User: The target is an RES-family NAD+ phosphorylase from Rhodococcus, and the binder is a 76-residue minibinder. What is known about the target, and what does its site offer?
Target sequence: MRDRFPSRRCPAGTEAFRCHGAEHGPWWFANAEYGRFDLADTHGTCYTAESEQITLLETWGGMRVIPGTELAARAVSRMPITTDRVLADLTSNTAAQFGVTAEIFTTGNYQLTQMWASALRAAGFDGIR
Starting binder sequence: MSRDLYFFYENPDGDWDDDEDSPPSSELRAVKEAAAADAGGDVELTFTLDRERNRPLVIVRLASGTAFELPEAADD

Predicted starting complex, target first:
């Protein structure tokens, strides 16, 4: 699977962005099975975006007015990665040959999405895109 | 929007990316400071596309009516 599943190289120095609680650092790896791609062990998944603007959309895209207290509670961090990473590319049309369609990003079936996250980690990927 | 997201696994055996090397972005901080100085402190966000540069654009409007663009528009 690792050699045949579509991949995307994410070179060292690539900047990711995360909107997070202002009292915390940005590198948090979720493993409690609440998130779409959470891993079910002591290691987790950090959810990031390609730009600050996308993180704001992910955080507040459903709201017209953001209360000042909510705005104050959040920060966005610029997160350059320190090592090359190879991500499983779930956005590739080739992923459909493995049964992974665009619905993996929208489905409410988190058991399915978390199963894929775990399988791709076991296959040796450093993450998902 | 999914093509614009990265989901990084925690690497148990390699060098970890570190909070100390991940500074806060200045764009949201400036907006937060401006909102705190403005009446009400609330903001309205409009999510759109900068078609000329083919990139996400967020317009922030303060209660006073002052507006900002993120990323800030270059003076043409």
């Amino acid at each position: 699977m690792r050699d045949r599943f579509p991949s995307r190289r994410c070179p060292a120095g690539t900047e990711a962005f995360r909107c997070h609680g202002a009292e915390h650092g940005p590198w948090w790896f979720a493993n409690a099975e609440y998130g779409r791609f959470d891993l079910a062990d002591t290691h987790g998944t950090c959810y990031t975006a390609e730009s600050e603007q996308i993180t704001l959309l992910e955080t507040w895209g459903g709201m017209r007015v953001i209360p000042g207290t909510e705005l104050a509670a959040r920060a966005v961090s610029r997160m350059p990665i320190t090592t090359d990473r190879v991500l499983a590319d779930l956005t590739s049309n080739t992923a459909a040959q493995f049964g992974v369609t665009a619905e993996i990003f929208t489905t409410g079936n988190y058991q399915l999405t978390q199963m894929w996250a775990s399988a791709l980690r076991a296959a040796g990927f450093d993450g998902i895109r | 929007m999914s093509r614009d997201l990265y989901f990084f696994y925690e690497n148990p055996d390699g060098d970890w990316d570190d909070d100390e090397d991940s500074p806060p972005s200045s764009e949201l901080r400036a907006v937060k400071e401006a909102a705190a100085a403005d009446a009400g402190g609330d903001v309205e966000l409009t999510f759109t596309l900068d078609r000329e540069r083919n990139r996400p654009l967020v317009i922030v409007r303060l209660a006073s009516g002052t507006a900002f663009e993120l990323p800030e528009a270059a003076d043409d």

Advisor: RES-family enzymes break down NAD+, and the sequence shown may be only one domain of this one. The site mixes three kinds of surface. There are greasy and aromatic residues, such as Trp27, Phe37, Tyr47, Leu56, Leu57, Trp60 and Ile128. There are charged ones: Glu50, Glu52 and Glu58 on one hand, Arg64, Arg78, Arg85 and Arg121 on the other. And there is exposed backbone, notably at Cys46, Thr48, Asp126 and Ile128, which the binder's first strand (residues 5–9) meets with its own backbone. Structures and outcomes here are all computed: each variant is judged by how a structure prediction model rates its interface, and nothing is measured.

User: The starting design is the first running best. Does L70Q make the binder–target association less stable?

Advisor: Yes, the association is predicted to become less stable. Leu70, in the binder's fourth strand, has only slight contact with the target's Gln53 and Leu56. Gln70 keeps both and brushes Glu52 as well. Elsewhere, binder residues Asp17 and Asp19 lose contacts around the target's Trp27. A likely reason is that a polar side chain replaces a greasy one near Leu56. The starting design stays the running best.

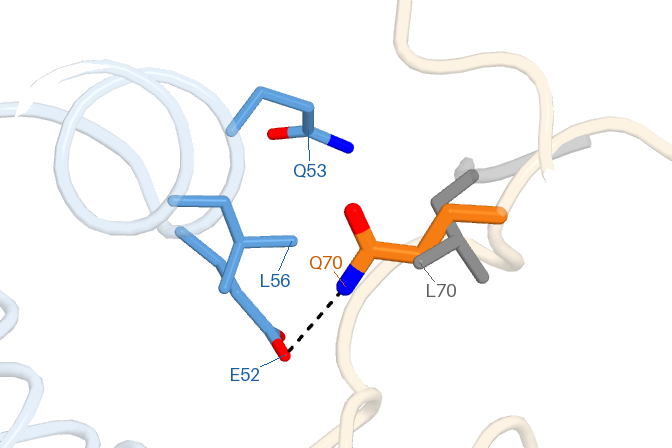
Close-up of L70Q near the target's Glu52, Gln53 and Leu56, with the old side chain gray, the new one orange and target residues blue. Only one of the repeated predictions is pictured each time, with dashes for its possible hydrogen bonds; some don't hold up in repeat predictions, and the text doesn't count them.

User: Is the effect of E10L + P24D + E27L + D42V on affinity positive, negative, or null?

Advisor: Negative, and by a large margin, in the prediction. In the starting design, the side chains of Glu10 and Asp42, both in loops, hydrogen-bond to the target's backbone at Gly44 and Gly68. Leu10 and Val42 lose those bonds, though Leu10 still rests against Phe29. On the first helix, Leu27 swaps a hydrogen bond to Gln53 for packing against Glu52 and Gln53. Asp24 has only slight contact with Val76, much as Pro24 did. The greasy replacements probably cannot make up for the lost polar contacts, but the four mutations came together and none can be blamed alone. The running best is unchanged.

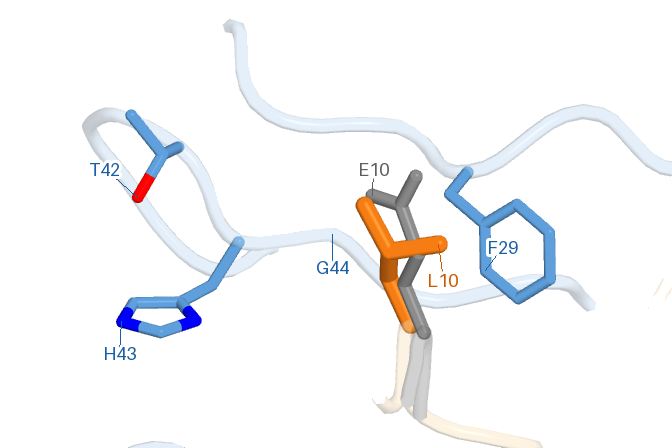
Close-up of E10L, with the target's Phe29, Thr42, His43 and Gly44.

User: How would you characterise the effect of R3E on binding to the target?

Advisor: Neutral: predicted binding is essentially unaltered. Arg3 sits in the loop before the first strand, and its backbone hydrogen-bonds to the target's Arg129. Glu3 keeps that bond and adds packing against Thr91. Since the main contact comes from the backbone, the side chain's charge probably matters little. The starting design remains the running best.

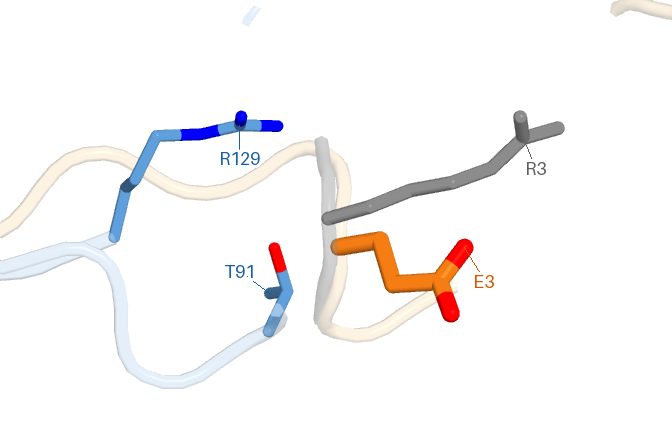
Close-up of R3E, with the target's Thr91 and Arg129.

User: Good or bad for binding: D4R?

Advisor: Good, according to the prediction, and plainly so. Asp4, next along the same loop, pairs backbone to backbone with the target's Glu50 and packs against Ile54, but it also holds a negative charge close to Glu50's. Arg4 keeps the pairing and the Ile54 contact while removing that clash of like charges, which is the likely reason for the gain. D4R is carried forward in the new running best.

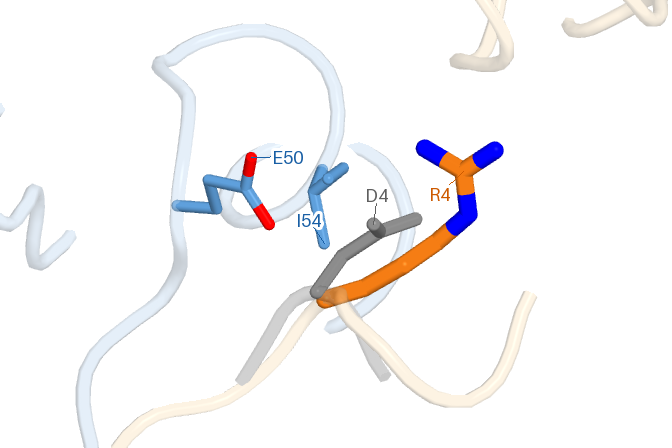
Close-up of D4R, with the target's Glu50 and Ile54.

User: On top of D4R, what is the expected binding outcome of L5A + F7N + F8H + F47Y?

Advisor: Probably much diminished binding. Phe7 and Phe8 lie in the first strand. Asn7 loses Phe7's packing against the target's Phe37 and Ile128, and His8 loses Phe8's contacts with Cys10, Trp27, Arg85 and Leu87. Both keep their backbone pairing. Ala5 has only slight contact where Leu5 packed against Ala49 and Glu58. Tyr47, in the second strand, gives up Trp60 but gains a hydrogen bond to the backbone of Leu56. Smaller or more polar side chains probably fill this greasy surface poorly, although the shares of the four cannot be separated. The running best still carries only D4R.

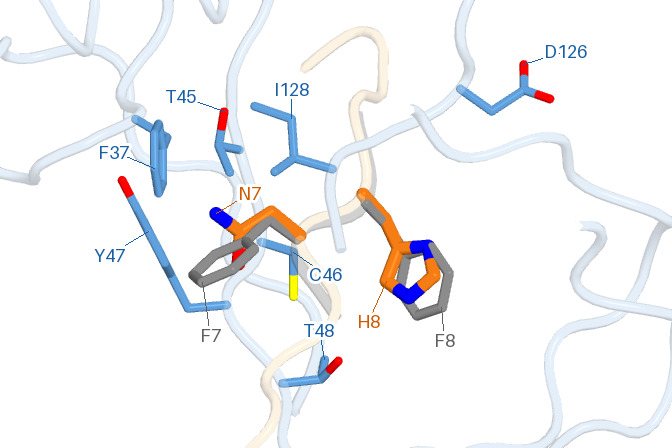
Close-up of F7N and F8H, with the target's Phe37, Thr45, Cys46, Tyr47, Thr48, Asp126 and Ile128.

User: Does D18G + P23E + P24R + P56L make the association less stable?

Advisor: No, the association is predicted to become plainly more stable. Glu23 keeps Pro23's backbone pairing with the target's Arg78 and adds a salt bridge to it. Arg24, the next loop residue, hydrogen-bonds to the backbone of Ala22 and His24 and packs against Ala22 and Ala75, where Pro24 had only slight contacts. Leu56, in the third strand, touches the same residues as Pro56: Gln53, Ile54 and Leu57. Gly18, like Asp18, just grazes Trp27. The new opposite-charge pairing may help, but the gain belongs to the group. All four join D4R in the new running best.

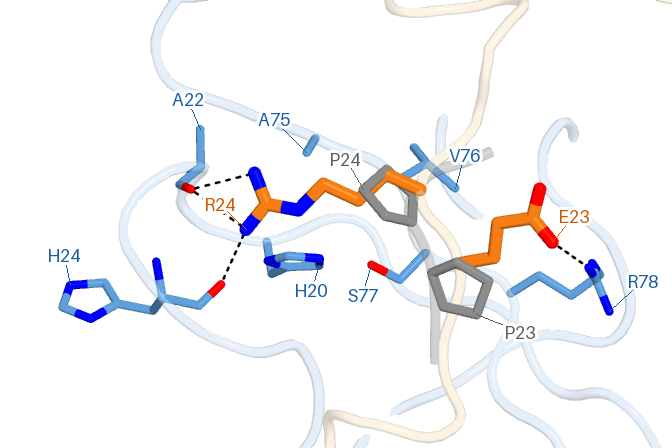
Close-up of P23E and P24R, with the target's His20, Ala22, His24, Ala75, Val76, Ser77 and Arg78.

User: Now position 24 alone: is the effect of R24Q on affinity positive, negative, or null?

Advisor: Null, as predicted. Gln24 loses Arg24's hydrogen bonds to the backbone of Ala22 and His24 and keeps only the packing against Ala75. Elsewhere, the salt bridge between the binder's Glu44 and the target's Arg64 disappears. The contacts do not explain why these losses cost nothing; at most, they suggest that arginine is not essential here. The running best keeps Arg24.

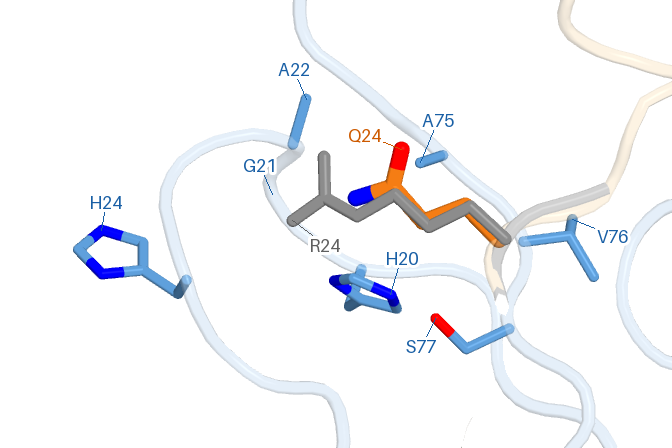
Close-up of R24Q, with the target's His20, Gly21, Ala22, His24, Ala75, Val76 and Ser77.

User: How would you characterise L5Y + W16F + K32R + V58I?

Advisor: Unfavourable: predicted binding suffers. The binder's pose shifts. Tyr5 leaves Ala49 and Glu58 for Thr14, Glu50 and Leu87, and takes over the backbone pairing with Thr48 that belonged to Tyr6. Arg4 likewise loses its pairing with Glu50 to Arg3. In a loop, Phe16 trades Trp27 and Phe29 for Trp28. Arg32, on the helix, keeps Lys32's contacts and adds a bond to the backbone of Leu71, while Ile58 adds Leu56 to Val58's contact with Gln53. The bulkier Tyr5 may disturb the strand's placement, but this variant does not isolate it. The running best stands.

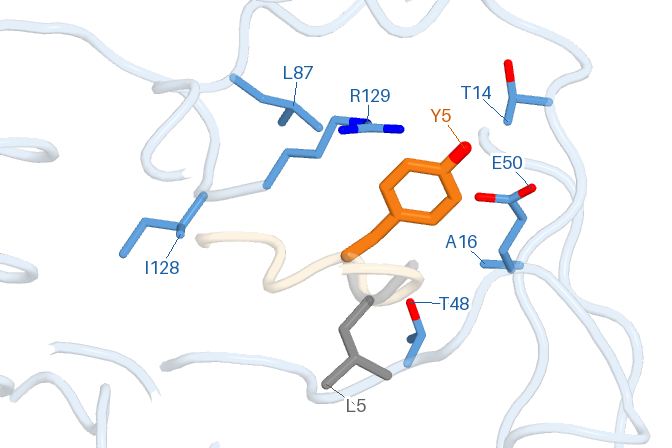
Close-up of L5Y, with the target's Thr14, Ala16, Thr48, Glu50, Leu87, Ile128 and Arg129.

User: Good or bad for binding: Y6F + F8L + S22R + V43P?

Advisor: Bad, the model predicts. Phe6 keeps the backbone bonds to Thr48 but loses Tyr6's hydrogen bond to Glu50. Leu8 still meets Trp27 and Leu87, yet gives up Thr48, Ile81 and Arg85. In the loops, Arg22 loses Ser22's packing against Met79, and Pro43 loses Val43's packing against Ile66 while keeping the backbone pairing there. One plausible factor is that leucine is smaller than phenylalanine and covers less greasy surface, though the four mutations are not separated. The running best does not change.

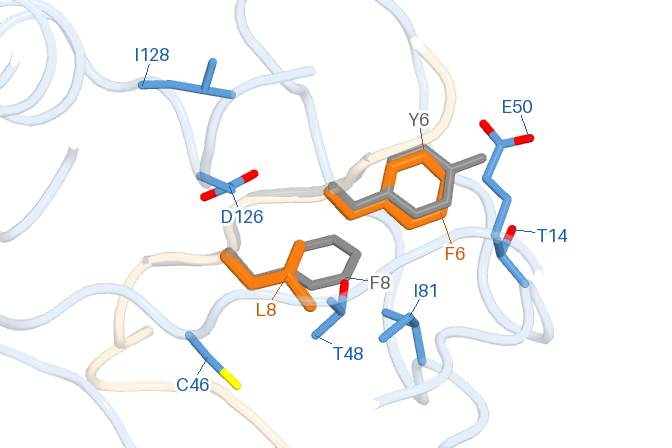
Close-up of Y6F and F8L, with the target's Thr14, Cys46, Thr48, Glu50, Ile81, Asp126 and Ile128.

User: What is the expected binding outcome of L5N + F7W + Y9W + L70Q?

Advisor: Probably diminished binding. Asn5 exchanges packing against Ala49 for hydrogen bonds to Glu58 and the backbone of Thr48. Trp7 keeps all of Phe7's contacts and adds Arg129. Trp9 gains Thr45 and Leu120 but loses Tyr9's side-chain bond to the backbone of Ala117. Gln70 loses the backbone bond that Leu70 now makes to Gln53. The contacts give no clear overall reason, as several increase. L70Q was unfavourable alone in the starting design, so it may contribute here. None of the four is carried forward.

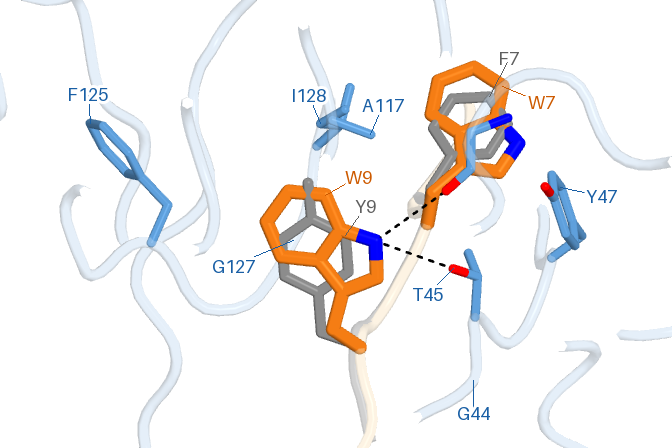
Close-up of F7W and Y9W, with the target's Phe37, Gly44, Thr45, Tyr47, Ala117, Phe125, Gly127 and Ile128.

User: Does S26K make the association less stable?

Advisor: No, predicted stability is about the same. Position 26 is on the first helix, and neither Ser26 nor Lys26 holds a lasting contact with the target. The added positive charge probably has no close partner. The Glu44–Arg64 salt bridge is lost elsewhere, without visible cost. The running best keeps Ser26.

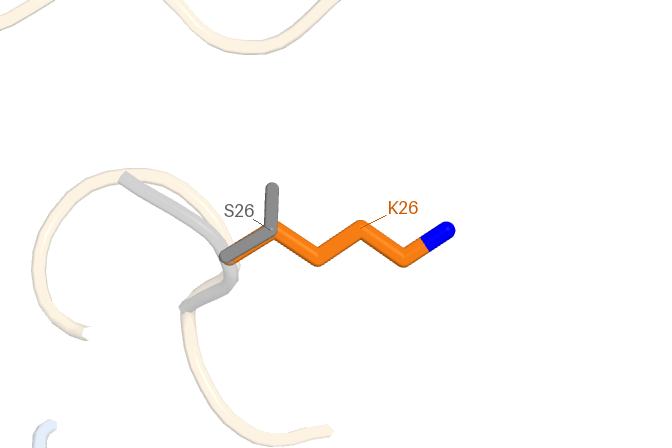
Close-up of S26K, with no target residue close enough to be drawn.

User: Is the effect of Y6L on affinity positive, negative, or null?

Advisor: Null in the prediction. Leu6 loses Tyr6's hydrogen bond to Glu50 and its packing against Leu87. It keeps both backbone bonds to Thr48 and the contacts with Glu50 and Arg129. The preserved backbone pairing probably counts for more here than the tyrosine's polar group. Tyr6 stays in the running best.

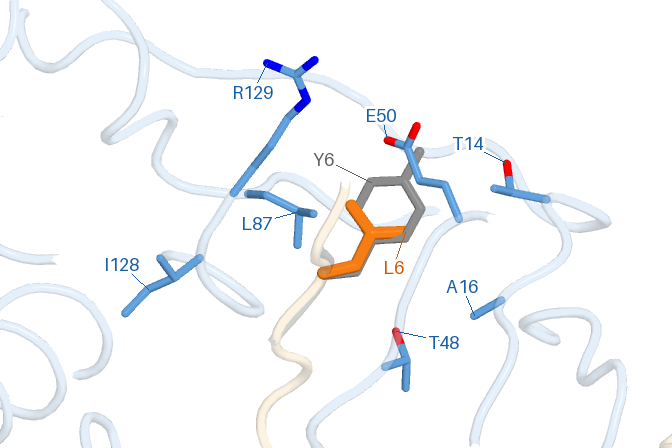
Close-up of Y6L, with the target's Thr14, Ala16, Thr48, Glu50, Leu87, Ile128 and Arg129.

User: How would you characterise V58D?

Advisor: Strongly unfavourable: binding is predicted to suffer badly. Val58, in the third strand, packs against the target's Gln53, and so does Asp58, so the local contacts do not explain the drop. Further away, the binder's Asp17 loses its contacts with Trp27, Ile81 and Thr82. The mutation puts a charge where a greasy side chain was, which this position seems to tolerate poorly. The running best retains Val58.

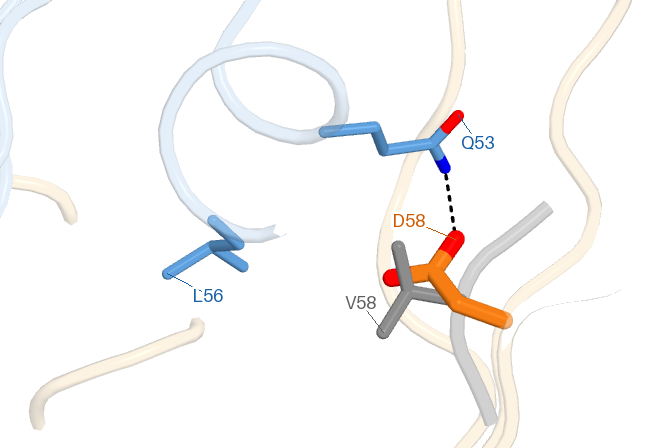
Close-up of V58D, with the target's Gln53 and Leu56.

User: Good or bad for binding: F7Y + W16M + D19H + V58N?

Advisor: Bad, with a large predicted loss. Tyr7 keeps the contacts with Phe37, Tyr47 and Ile128 but loses Phe105. Met16 loses Trp27 and holds on to Phe29. His19 loses Asp19's packing against Gly25 and Pro26 and its hydrogen bond to the backbone of Trp27. Asn58 still touches Gln53. Since V58D alone was costly, a polar residue at 58 is a reasonable suspect, but the others may contribute. The running best is as before.

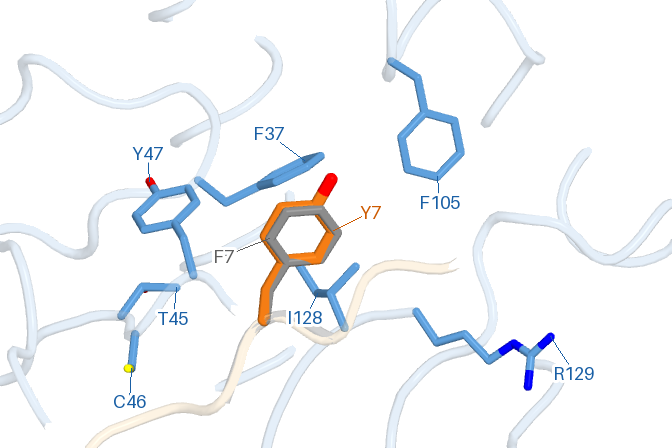
Close-up of F7Y, with the target's Phe37, Thr45, Cys46, Tyr47, Phe105, Ile128 and Arg129.

User: What is the expected binding outcome of P12D?

Advisor: Probably unchanged binding. Pro12, in the loop after the first strand, lightly touches the target's His43 and Arg121. Asp12 forms a salt bridge with Arg121, as opposite charges can. Why that brings no predicted gain is not clear from the contacts. Pro12 stays.

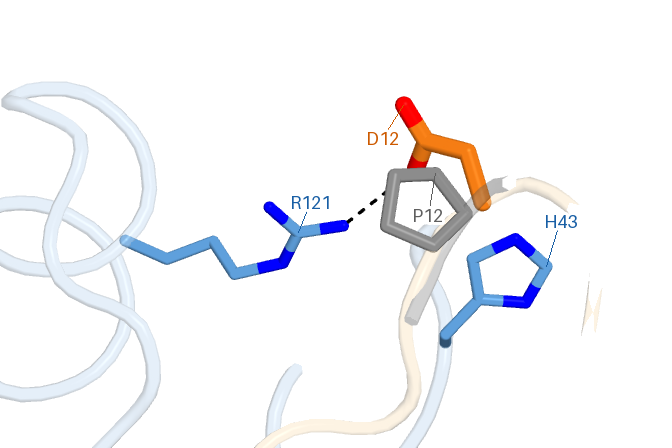
Close-up of P12D, with the target's His43 and Arg121.

User: Does L5R make the association less stable?

Advisor: No, stability is predicted to be about the same. Arg5 gives up Leu5's packing against Ala49 but still meets Glu58, now with a salt bridge, and hydrogen-bonds to the backbone of Thr48. The attraction between opposite charges may offset the lost greasy contact. Leu5 stays in the running best.

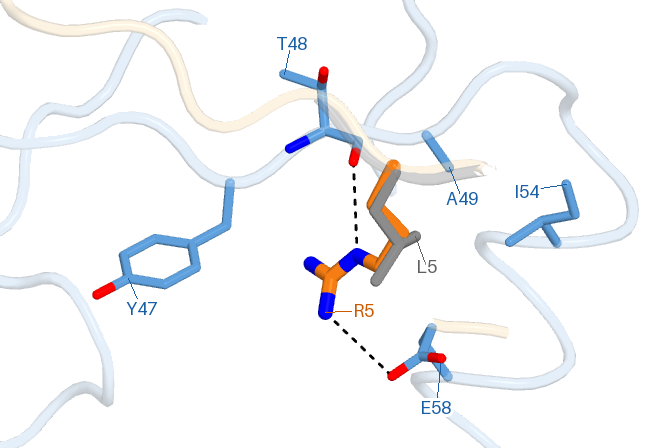
Close-up of L5R, with the target's Tyr47, Thr48, Ala49, Ile54 and Glu58.

User: Is the effect of L5V + E23I + S25D + E72D on affinity positive, negative, or null?

Advisor: Negative, and strongly so, in the prediction. Val5 makes only slight contacts and no longer reaches Glu58. Ile23 keeps the backbone pairing with Arg78 but loses Glu23's salt bridge. Asp25 loses Ser25's hydrogen bond to Glu52 and its backbone pairing with Val76. Asp72 loses Glu72's hydrogen bond to Ser51. The lost polar and charged contacts probably matter together; their separate shares are unknown. None of these mutations is kept.

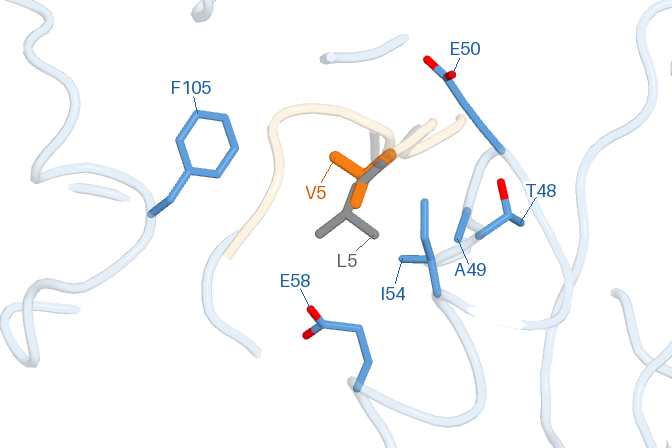
Close-up of L5V, with the target's Thr48, Ala49, Glu50, Ile54, Glu58 and Phe105.

User: Which design is the overall best, then?

Advisor: The one carrying D4R + D18G + P23E + P24R + P56L. It is predicted to be far better than the starting design, with a confidently modelled interface, though whether it really binds is unknown.
Final binder sequence: MSRRLYFFYENPDGDWDGDEDSERSSELRAVKEAAAADAGGDVELTFTLDRERNRLLVIVRLASGTAFELPEAADD

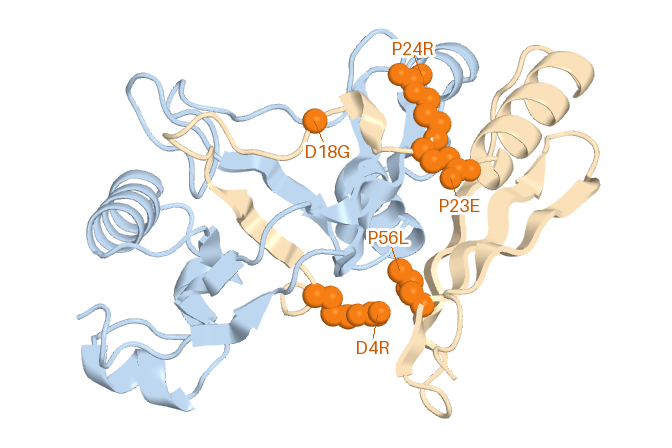
The whole final complex, with the target pale blue, the binder pale orange and the side chains that differ from the start shown as orange spheres.

User: What does this target want from a binder?

Advisor: The predictions favor a first strand that keeps its backbone pairing with Cys46, Thr48, Asp126 and Ile128. Within it, large aromatic residues at 7 and 8 suit the greasy surface; every replacement tried there came in a losing group, so the evidence is suggestive only. Tyr9 has similar support. Position 6 accepts tyrosine or leucine. Position 5 accepts leucine or arginine, both of which reach Glu58, while alanine, valine, asparagine and tyrosine appeared only in losing groups.

Charge should complement the target. An acid at 4, facing Glu50, is best avoided, and arginine there is the clearest single gain. Glutamate at 23 suits Arg78, though its effect was never isolated. Glu10 and Asp42, which bond to the target's backbone, also look worth keeping, with the same caution.

Positions 58 and 70 should stay greasy: aspartate at 58 and glutamine at 70 each did harm alone. Positions 3, 12, 24 and 26 tolerated the single changes tried, so they offer freedom more than leverage. An added salt bridge or hydrogen bond is no guarantee of a better prediction, as P12D shows.